# A nanobody against a bacterial PadR regulator

The target was a bacterial transcriptional regulator of the PadR family, possibly a single domain of the full protein. The site lay where two helical stretches met a short strand and its neighboring loops, and it presented a mixture of charged, polar and hydrophobic side chains.

Target sequence: MLNKELVAASSTPLILSILAEGESYGYEIIQRISELSEEEISWSEGMLYPVLHRLEKEELVTSEWRLMDSGRKRKYYRLNKKGVSALQEEKHQWGIVNNTLNRLWKGSYA

Starting nanobody (VHH) sequence: EVQLVESGGGVVQPGGSLRLSCVASRITDSDFIMAWYRQTPGNQRDWLATITDDGVSLYADSVKGRFTVSRDNAKNTVYLQMNSLRPEDTALYYCRDLTTPYWGQGTLVTVSS

Computed backbone of the complex, before any changes:
């Protein structure tokens, strides 16, 4: 389980990276993060949606309601133009930290 | 309704180059965010690159440095320049407008010696 500071710092690049692969919705984002982290990262809706709302307010993502076959509506999120630029910067910044730590740990982080 | 037509695929030897094209039927000046993907049989599609209408690009690590995405907004066309091709780049390649769920039929790239 990641500590809260690391969860907070990683939430933006994780969500933006998932949305760079294509649009998604809350449960799917949570499942994708859990799958990619081999269940080491387990987010609740209470952790996810405040971040999504902030990203939308910052105009990094856009959302739309979509009618499902079941008749229920589901809110899909997608990356917008500012979000692509923000993700590019996130990858750069995390790359600097990651590469530096890996040199010290001889690849143990990878 | 947006239709995307991928083209430019073919057979190439390892180390070779290809340029794929993706022509969109939509003629709006709105923010298009276009992306390239590829898929091998039995696997899910892999994201490769994304480009905004003003040219900001993002790449998957697997293709960074070898593939370049670009666009010509006057022609509603996005390109994927693929250099230093390897056999593992063999796949069906798709482009997509990220604002819609539409997929085209793709263009096949085969890299073999």
């Amino acid at each position: 389980m990641l500590n809260k500071e690391l969860v907070a710092a990683s939430s933006t690049p994780l969500i933006l990276s998932i949305l760079a692969e294509g649009e998604s919705y809350g449960y799917e984002i949570i499942q994708r993060i859990s799958e990619l982290s081999e269940e080491e990262i387990s987010w609740s809706e209470g952790m996810l949606y405040p971040v999504l709302h902030r990203l939308e307010k910052e105009e990094l993502v856009t959302s739309e309601w979509r009618l499902m076959d079941s008749g229920r509506k589901r809110k899909y999120y997608r990356l917008n133009k500012k979000g692509v630029s923000a993700l590019q910067e996130e990858k750069h910044q995390w790359g600097i930290v990651n590469n530096t730590l890996n040199r010290l740990w001889k690849g143990s982080y990878a | 309704e947006v239709q995307l037509v991928e083209s430019g695929g073919g057979v190439v030897q390892p180390g070779g180059s290809l340029r794929l094209s993706c022509v969109a039927s939509r003629i709006t000046d709105s923010d298009f965010i276009m992306a390239w993907y590829r898929q091998t049989p039995g696997n899910q599609r892999d994201w490769l690159a994304t480009i905004t209408d003003d040219g900001v690009s993002l790449y998957a690590d697997s293709v960074k440095g070898r593939f370049t995405v670009s666009r010509d907004n006057a022609k509603n066309t996005v390109y994927l320049q693929m250099n230093s091709l390897r056999p593992e780049d063999t796949a069906l390649y798709y482009c997509r407008d990220l604002t819609t769920p539409y997929w085209g039929q793709g263009t096949l790239v085969t890299v073999s010696s």

Residues are numbered sequentially along each chain, without an antibody numbering scheme. All structures were computed, and the effects on binding are estimates that no experiment has tested.

One part of the site comprised target residues Leu19 to Glu23, and the other ran from Arg78 into a helix bearing Lys81, Val84, Ser85, Leu87, Gln88 and Lys91. The nanobody's CDR1 and CDR2 loops met this helix, its framework residues Tyr37 and Trp47 lay against target Glu21, and CDR3 reached target Glu23 and Arg78. Each mutant was made from the running best, initially the starting design, and compared with it. All mutations were in the binder.

## The loops around target Lys81

The mutant D31K+S57D changed CDR1 and CDR2 together. Binder Asp31 had formed a salt bridge with target Lys81, and the backbone of Ser57 had hydrogen-bonded to target Gln88. The mutant ranked lower, and its position on the target was uncertain. Turning a lysine's acidic partner into another lysine plausibly replaced attraction with repulsion, although S57D may also have contributed.

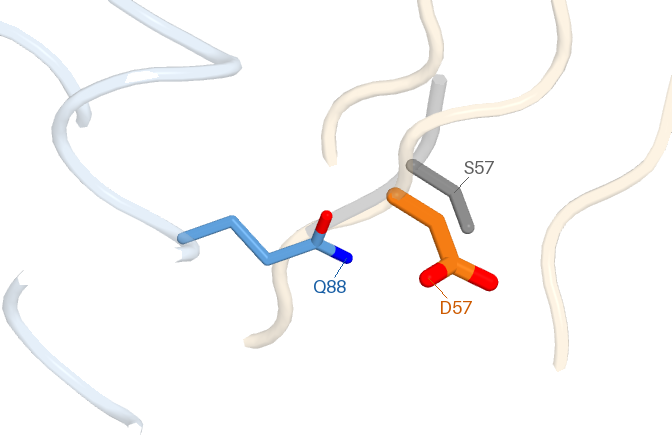
S57D is shown near target Gln88, with the old side chain gray, the new one orange and target residues blue, as in the other close-ups. The close-ups each come from a single predicted structure, whose polar contacts are dashed; some don't hold up in repeat predictions, and the text doesn't count them.

D54Q+Y59E altered two CDR2 residues: Asp54, which lay against target Lys81 and formed a salt bridge with it, and Tyr59, which only grazed target Lys91. The ranking was essentially unchanged, and the starting design was kept. Gln54 made just a faint contact with Lys81, and Glu59 remained marginal to Lys91. Binder Asp31 and Asp53, both partners of Lys81 at the start, may have made the lost bridge dispensable.

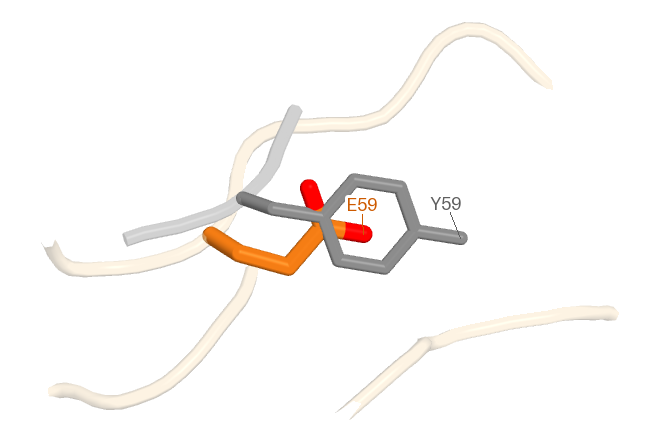
Y59E is shown, with no target residue close enough to draw.

In I33T+P101Y, the CDR1 residue being replaced had nestled against target Asn80, Lys81 and Val84, whereas the CDR3 proline had only brushed target Glu23. This pair was predicted to impair binding severely, and no reliable binding arrangement emerged. Threonine may have been too polar for the surface beside Val84, or a bulky tyrosine in place of the rigid proline may have reshaped CDR3. The two effects could not be separated.

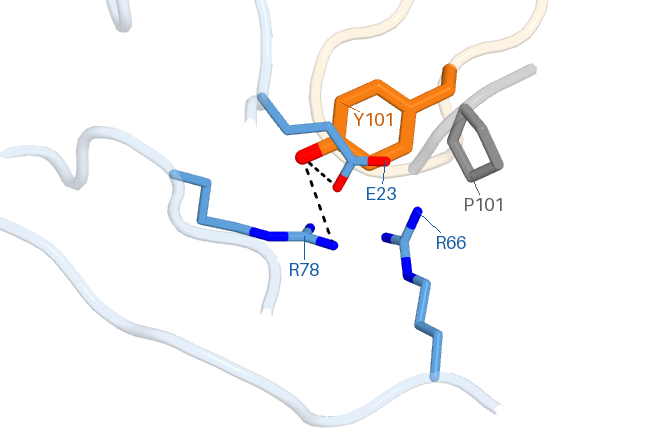
P101Y is shown with target Glu23, Arg66 and Arg78.

D53Q+P101K removed the salt bridge between binder Asp53 and target Lys81, along with the same proline at the fringe of target Glu23. It ranked far lower and could not be placed on the target with confidence. Both mutations made the binder more positive, perhaps a poor match for a site carrying Arg78 and Lys81. Loss of the proline was also a suspect, since this mutant shared it with the previous one.

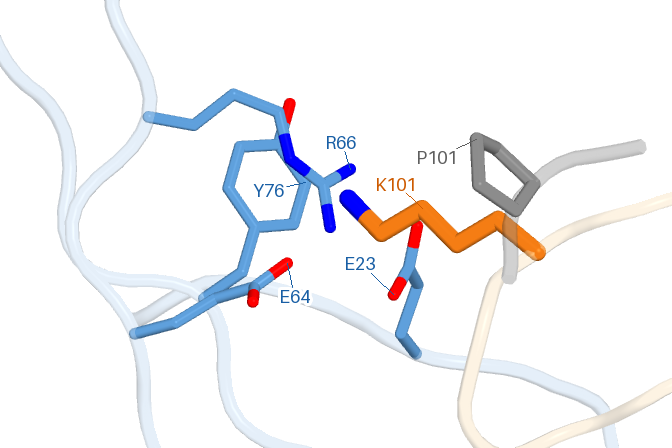
P101K is overlaid on the earlier design's pose, with target Glu23, Glu64, Arg66 and Tyr76.

## Binder positions 33 and 52 and their surroundings

I33V+T52N changed two residues that both rested on target Lys81 and Val84, with Ile33 also touching Asn80. The modelled interface improved, and this mutant became the running best. Val33 retained the isoleucine's partners. Asn52 kept the threonine's contacts and added hydrogen bonds to the backbone of target Lys81 and to Ser85.

Nearby, binder Thr50 gained a hydrogen bond to the backbone of target Ala20, and Val56 settled against target Val84. Binder Asp31 exchanged its bridge to Lys81 for contact with Asn80. An asparagine amide can both donate and accept hydrogen bonds, which probably helped seat CDR2, but this mutant could not apportion the gain between its two mutations.

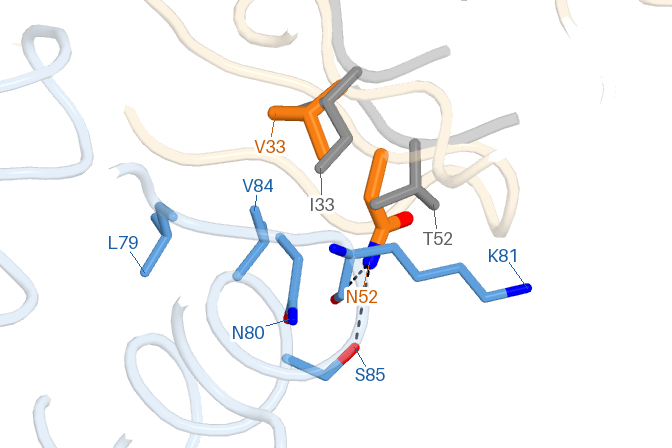
I33V+T52N is shown with target Leu79, Asn80, Lys81, Val84 and Ser85.

V33L+Y59N lengthened the side chain touching target Asn80, Lys81 and Val84, and replaced the tyrosine at the edge of target Lys91. The mutant ranked lower. Leu33 kept the valine's partners and also reached target Leu79, but binder Asp31 lost contact with Asn80, and Asn59 remained peripheral. The differently branched leucine may have nudged CDR1 out of place, though Y59N could not be excluded as a cause.

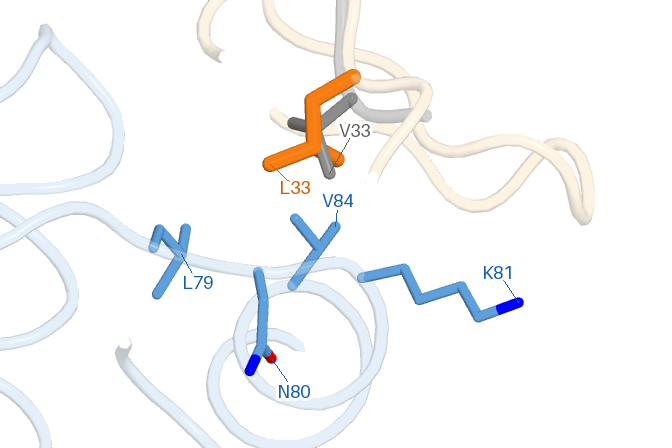
V33L is shown with target Leu79, Asn80, Lys81 and Val84.

V33E introduced an acid where the valine met target Asn80, Lys81 and Val84. Predicted binding was greatly impaired, and the complex had no well-defined geometry. Although Lys81 was close, a carboxylate pressed against Val84 would probably have had to shed water without adequate compensation.

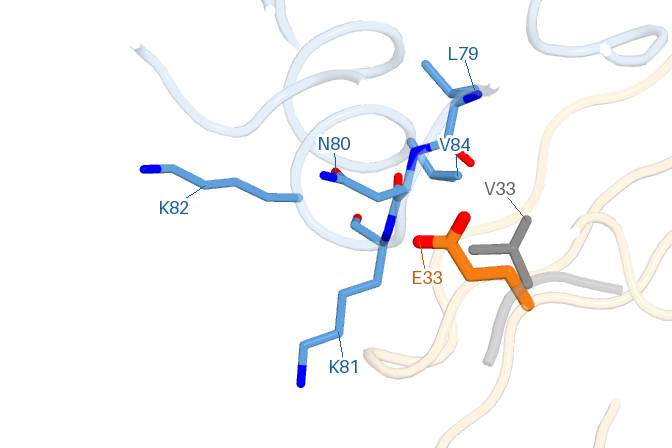
V33E is overlaid on the earlier design's pose, with target Leu79, Asn80, Lys81, Lys82 and Val84.

T28S removed a methyl group from a CDR1 residue that had no persistent contact with the target. The ranking hardly moved, and the mutation was not kept. Ser28 likewise stayed clear of the target, as might be expected for a conservative change outside the interface.

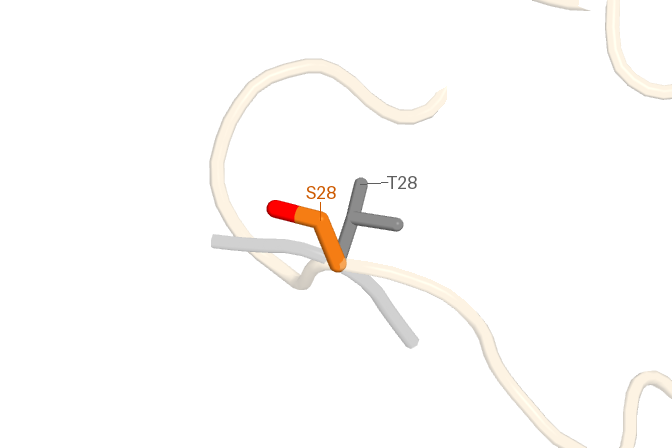
T28S is shown, with no target residue near enough to include.

N52F put an aromatic ring in place of the amide that hydrogen-bonded to the target's Lys81 backbone and Ser85 and lay against Val84. The modelled interface deteriorated sharply, leaving no trustworthy placement. Phenylalanine could supply neither side-chain hydrogen bond and was probably too large to sit against the helix.

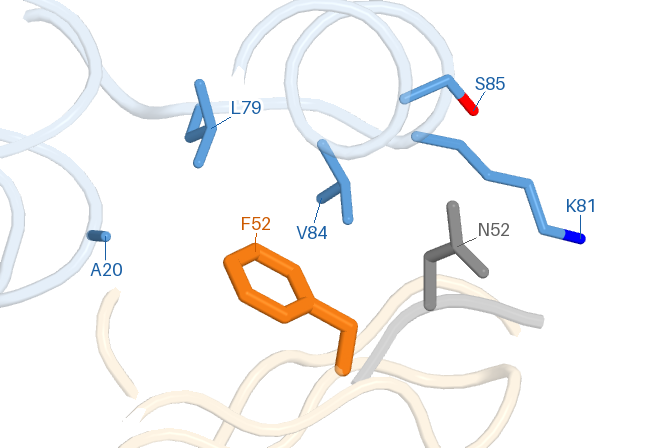
N52F is shown with target Ala20, Leu79, Lys81, Val84 and Ser85.

N52S+R96Y shortened that same hydrogen-bonding residue and replaced the CDR3 arginine that formed a salt bridge with target Glu23. This mutant ranked much lower, with its orientation on the target unresolved. Serine may have been too short to reach both of the asparagine's partners, and tyrosine lacked the charge to pair with Glu23. Either loss could have been responsible.

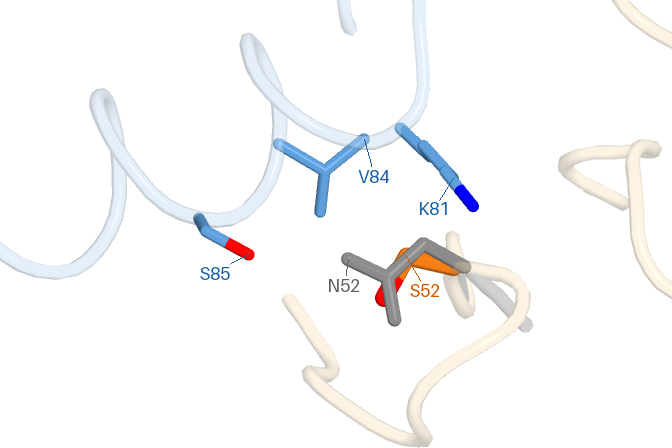
N52S is overlaid on the earlier design's pose, with target Lys81, Val84 and Ser85.

## Contacts along the helix and at target Ala20

V56N+T99I changed a CDR2 valine lying on target Val84 and Gln88 and a CDR3 threonine lying on target Arg78. Predicted binding stayed about level, so the running best was retained. Asn56 hydrogen-bonded to target Ser85 and Gln88 but left Val84. Ile99 remained on Arg78, and its backbone gained a hydrogen bond to target Arg66, while binder Arg96 lost its bridge to Glu23. The new polar contacts may simply have offset the lost interactions.

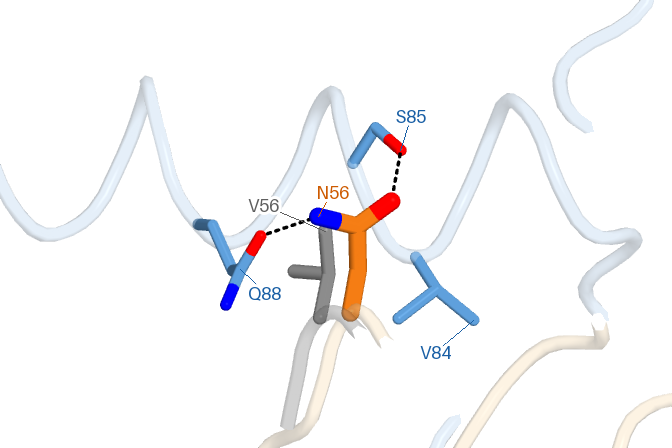
V56N is shown with target Val84, Ser85 and Gln88.

V33F enlarged the valine beside target Asn80, Lys81 and Val84 into an aromatic residue. It ranked far below the running best and yielded no dependable model of the complex. Together with the leucine and glutamate mutants, this suggested a tight space where a hydrophobic side chain also needed to be compact.

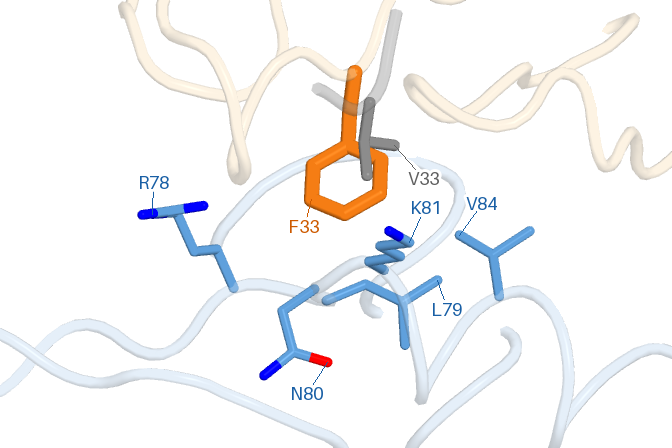
V33F is shown with target Arg78, Leu79, Asn80, Lys81 and Val84.

T50L replaced the CDR2 threonine that hydrogen-bonded to the backbone of target Ala20. A large loss of binding was predicted, and the nanobody's placement became uncertain. Leucine had no hydroxyl to offer the backbone, and its extra bulk may have held the two surfaces apart.

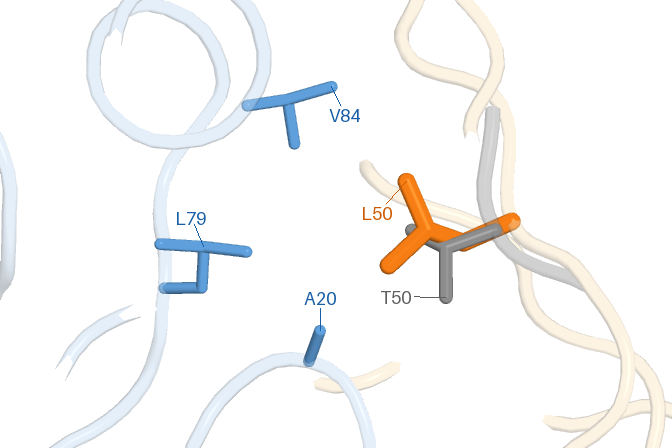
T50L is shown with target Ala20, Leu79 and Val84.

## CDR1 and CDR2 near target Lys81 and Ser85

D53S substituted a small neutral residue for an aspartate that lay against target Lys81 and formed a salt bridge with it. The mutant ranked higher and was carried forward as the running best. Ser53 scarcely reached the lysine, but neighboring Asp54 now made a salt bridge to it, and binder Asp31 lost its contact with target Asn80. Adjacent aspartates may have repelled each other or competed for one lysine, so that removing one let the other pair more favorably.

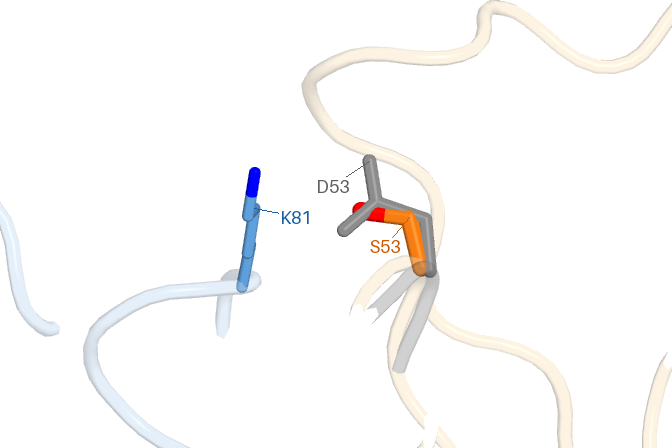
D53S is shown with target Lys81.

F32N replaced a CDR1 phenylalanine that made no lasting contact with the target. It was predicted to improve binding and joined the running best. Asn32 made no lasting contact either, so the contacts did not explain the gain. An indirect effect on the shape of CDR1 was one possibility.

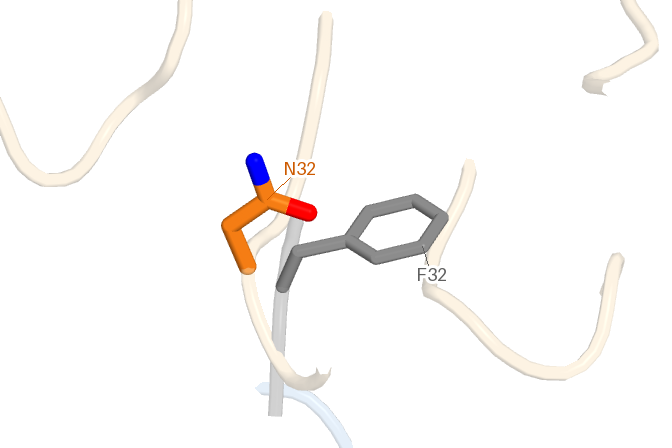
F32N is shown, with no target residue within drawing range.

N52Q added one methylene to the residue hydrogen-bonded to the target's Lys81 backbone and Ser85. The ranking fell steeply, and no convincing bound arrangement was found. Because the amide group was preserved, the result suggested that its exact reach mattered as well as its chemistry.

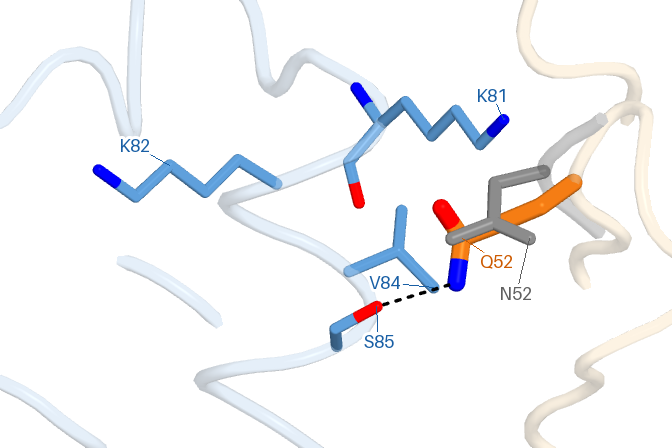
N52Q is shown with target Lys81, Lys82, Val84 and Ser85.

D54A removed the carboxylate that now paired with target Lys81. The modelled interface deteriorated greatly, and the binder had no clear position. Glutamine had been tolerated here in D54Q+Y59E, but Asp53 was still present then. With serine at 53, CDR2 appeared to depend on Asp54 for its pairing with the lysine.

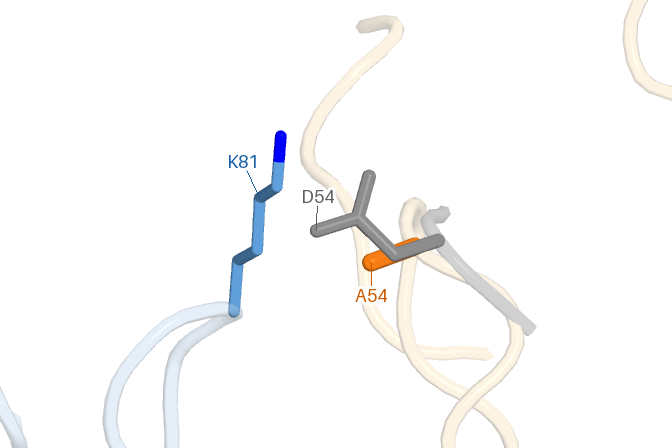
D54A is overlaid on the earlier design's pose, with target Lys81.

D54N exchanged the same salt-bridging aspartate for a neutral residue of nearly identical shape. This mutant also ranked far lower, without a reliable placement. Since size and polarity were largely preserved, the negative charge was probably what this version of the loop required.

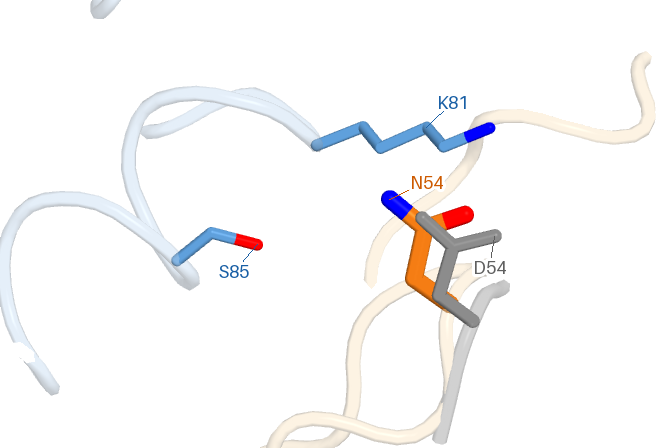
D54N is overlaid on the earlier design's pose, with target Lys81 and Ser85.

N52T restored the starting residue in place of the asparagine that hydrogen-bonded to the target's Lys81 backbone and Ser85. It was predicted to impair binding heavily. Thr52 still touched target Lys81 and Val84 but made neither hydrogen bond. Binder Thr50 also lost its bond to Ala20, and Val56 left Val84. Both contacts had arrived with I33V+T52N, so this single reversion suggested that Asn52 helped position the surrounding loop.

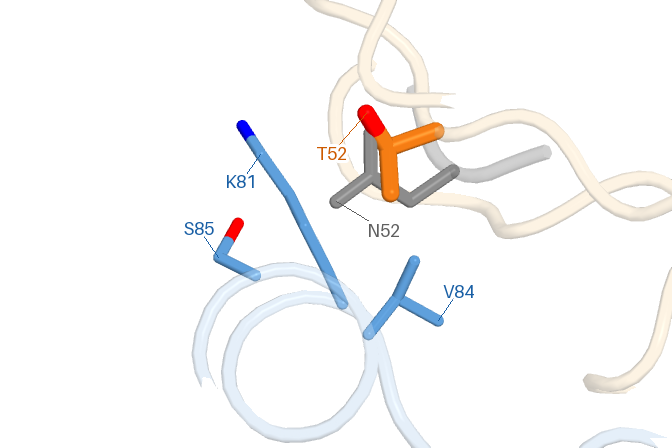
N52T is shown with target Lys81, Val84 and Ser85.

## The interface as a whole

The best design overall carried F32N+I33V+T52N+D53S. It ranked far higher than the starting nanobody, although confidence in its predicted interface was only moderate.

Final nanobody sequence: EVQLVESGGGVVQPGGSLRLSCVASRITDSDNVMAWYRQTPGNQRDWLATINSDGVSLYADSVKGRFTVSRDNAKNTVYLQMNSLRPEDTALYYCRDLTTPYWGQGTLVTVSS

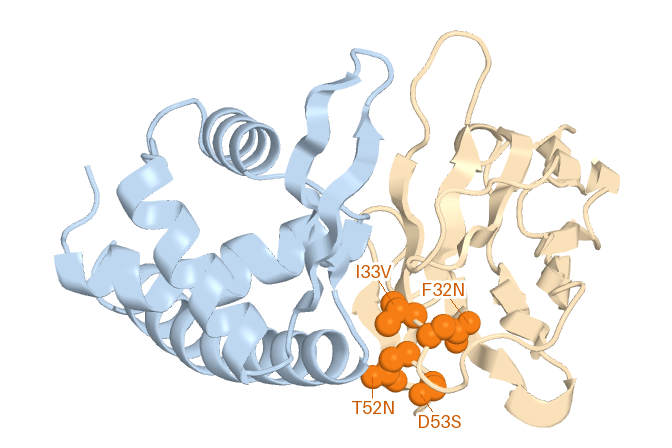
The whole final complex is shown with the target pale blue, the binder pale orange and side chains that differ from the start as orange spheres.

The predictions favored a close fit to the target helix around Lys81, Val84 and Ser85. Asparagine at binder position 52 supplied hydrogen bonds with the appropriate reach, and position 33 suited a compact hydrophobic residue such as valine. Threonine at 50 bonded to the backbone of target Ala20. For target Lys81, the preferred arrangement was aspartate at 54 beside serine at 53, with binder Asp31 also forming a salt bridge in the final model. Asparagine was favored over phenylalanine at 32, for reasons that remained unclear.

Around this core, binder Val56 and Leu58 covered target Val84 and Gln88, with Leu58 extending to Leu87. Binder Tyr37 and Trp47 lay against target Glu21 and hydrogen-bonded to the backbones of Glu21 and Ala20, respectively. Binder Arg96 paired with target Glu23, and Thr99 rested on Arg78. None of these supporting residues was tested alone, nor was binder Lys64, which sat close to the like charge of target Lys91.

The predictions argued against bulk or a negative charge at binder position 33, leucine at 50, any of the tested replacements for Asn52, and neutralizing Asp54 once Asp53 was gone. Lysine at 31 and replacement of Pro101 also called for caution, though that evidence came only from double mutants.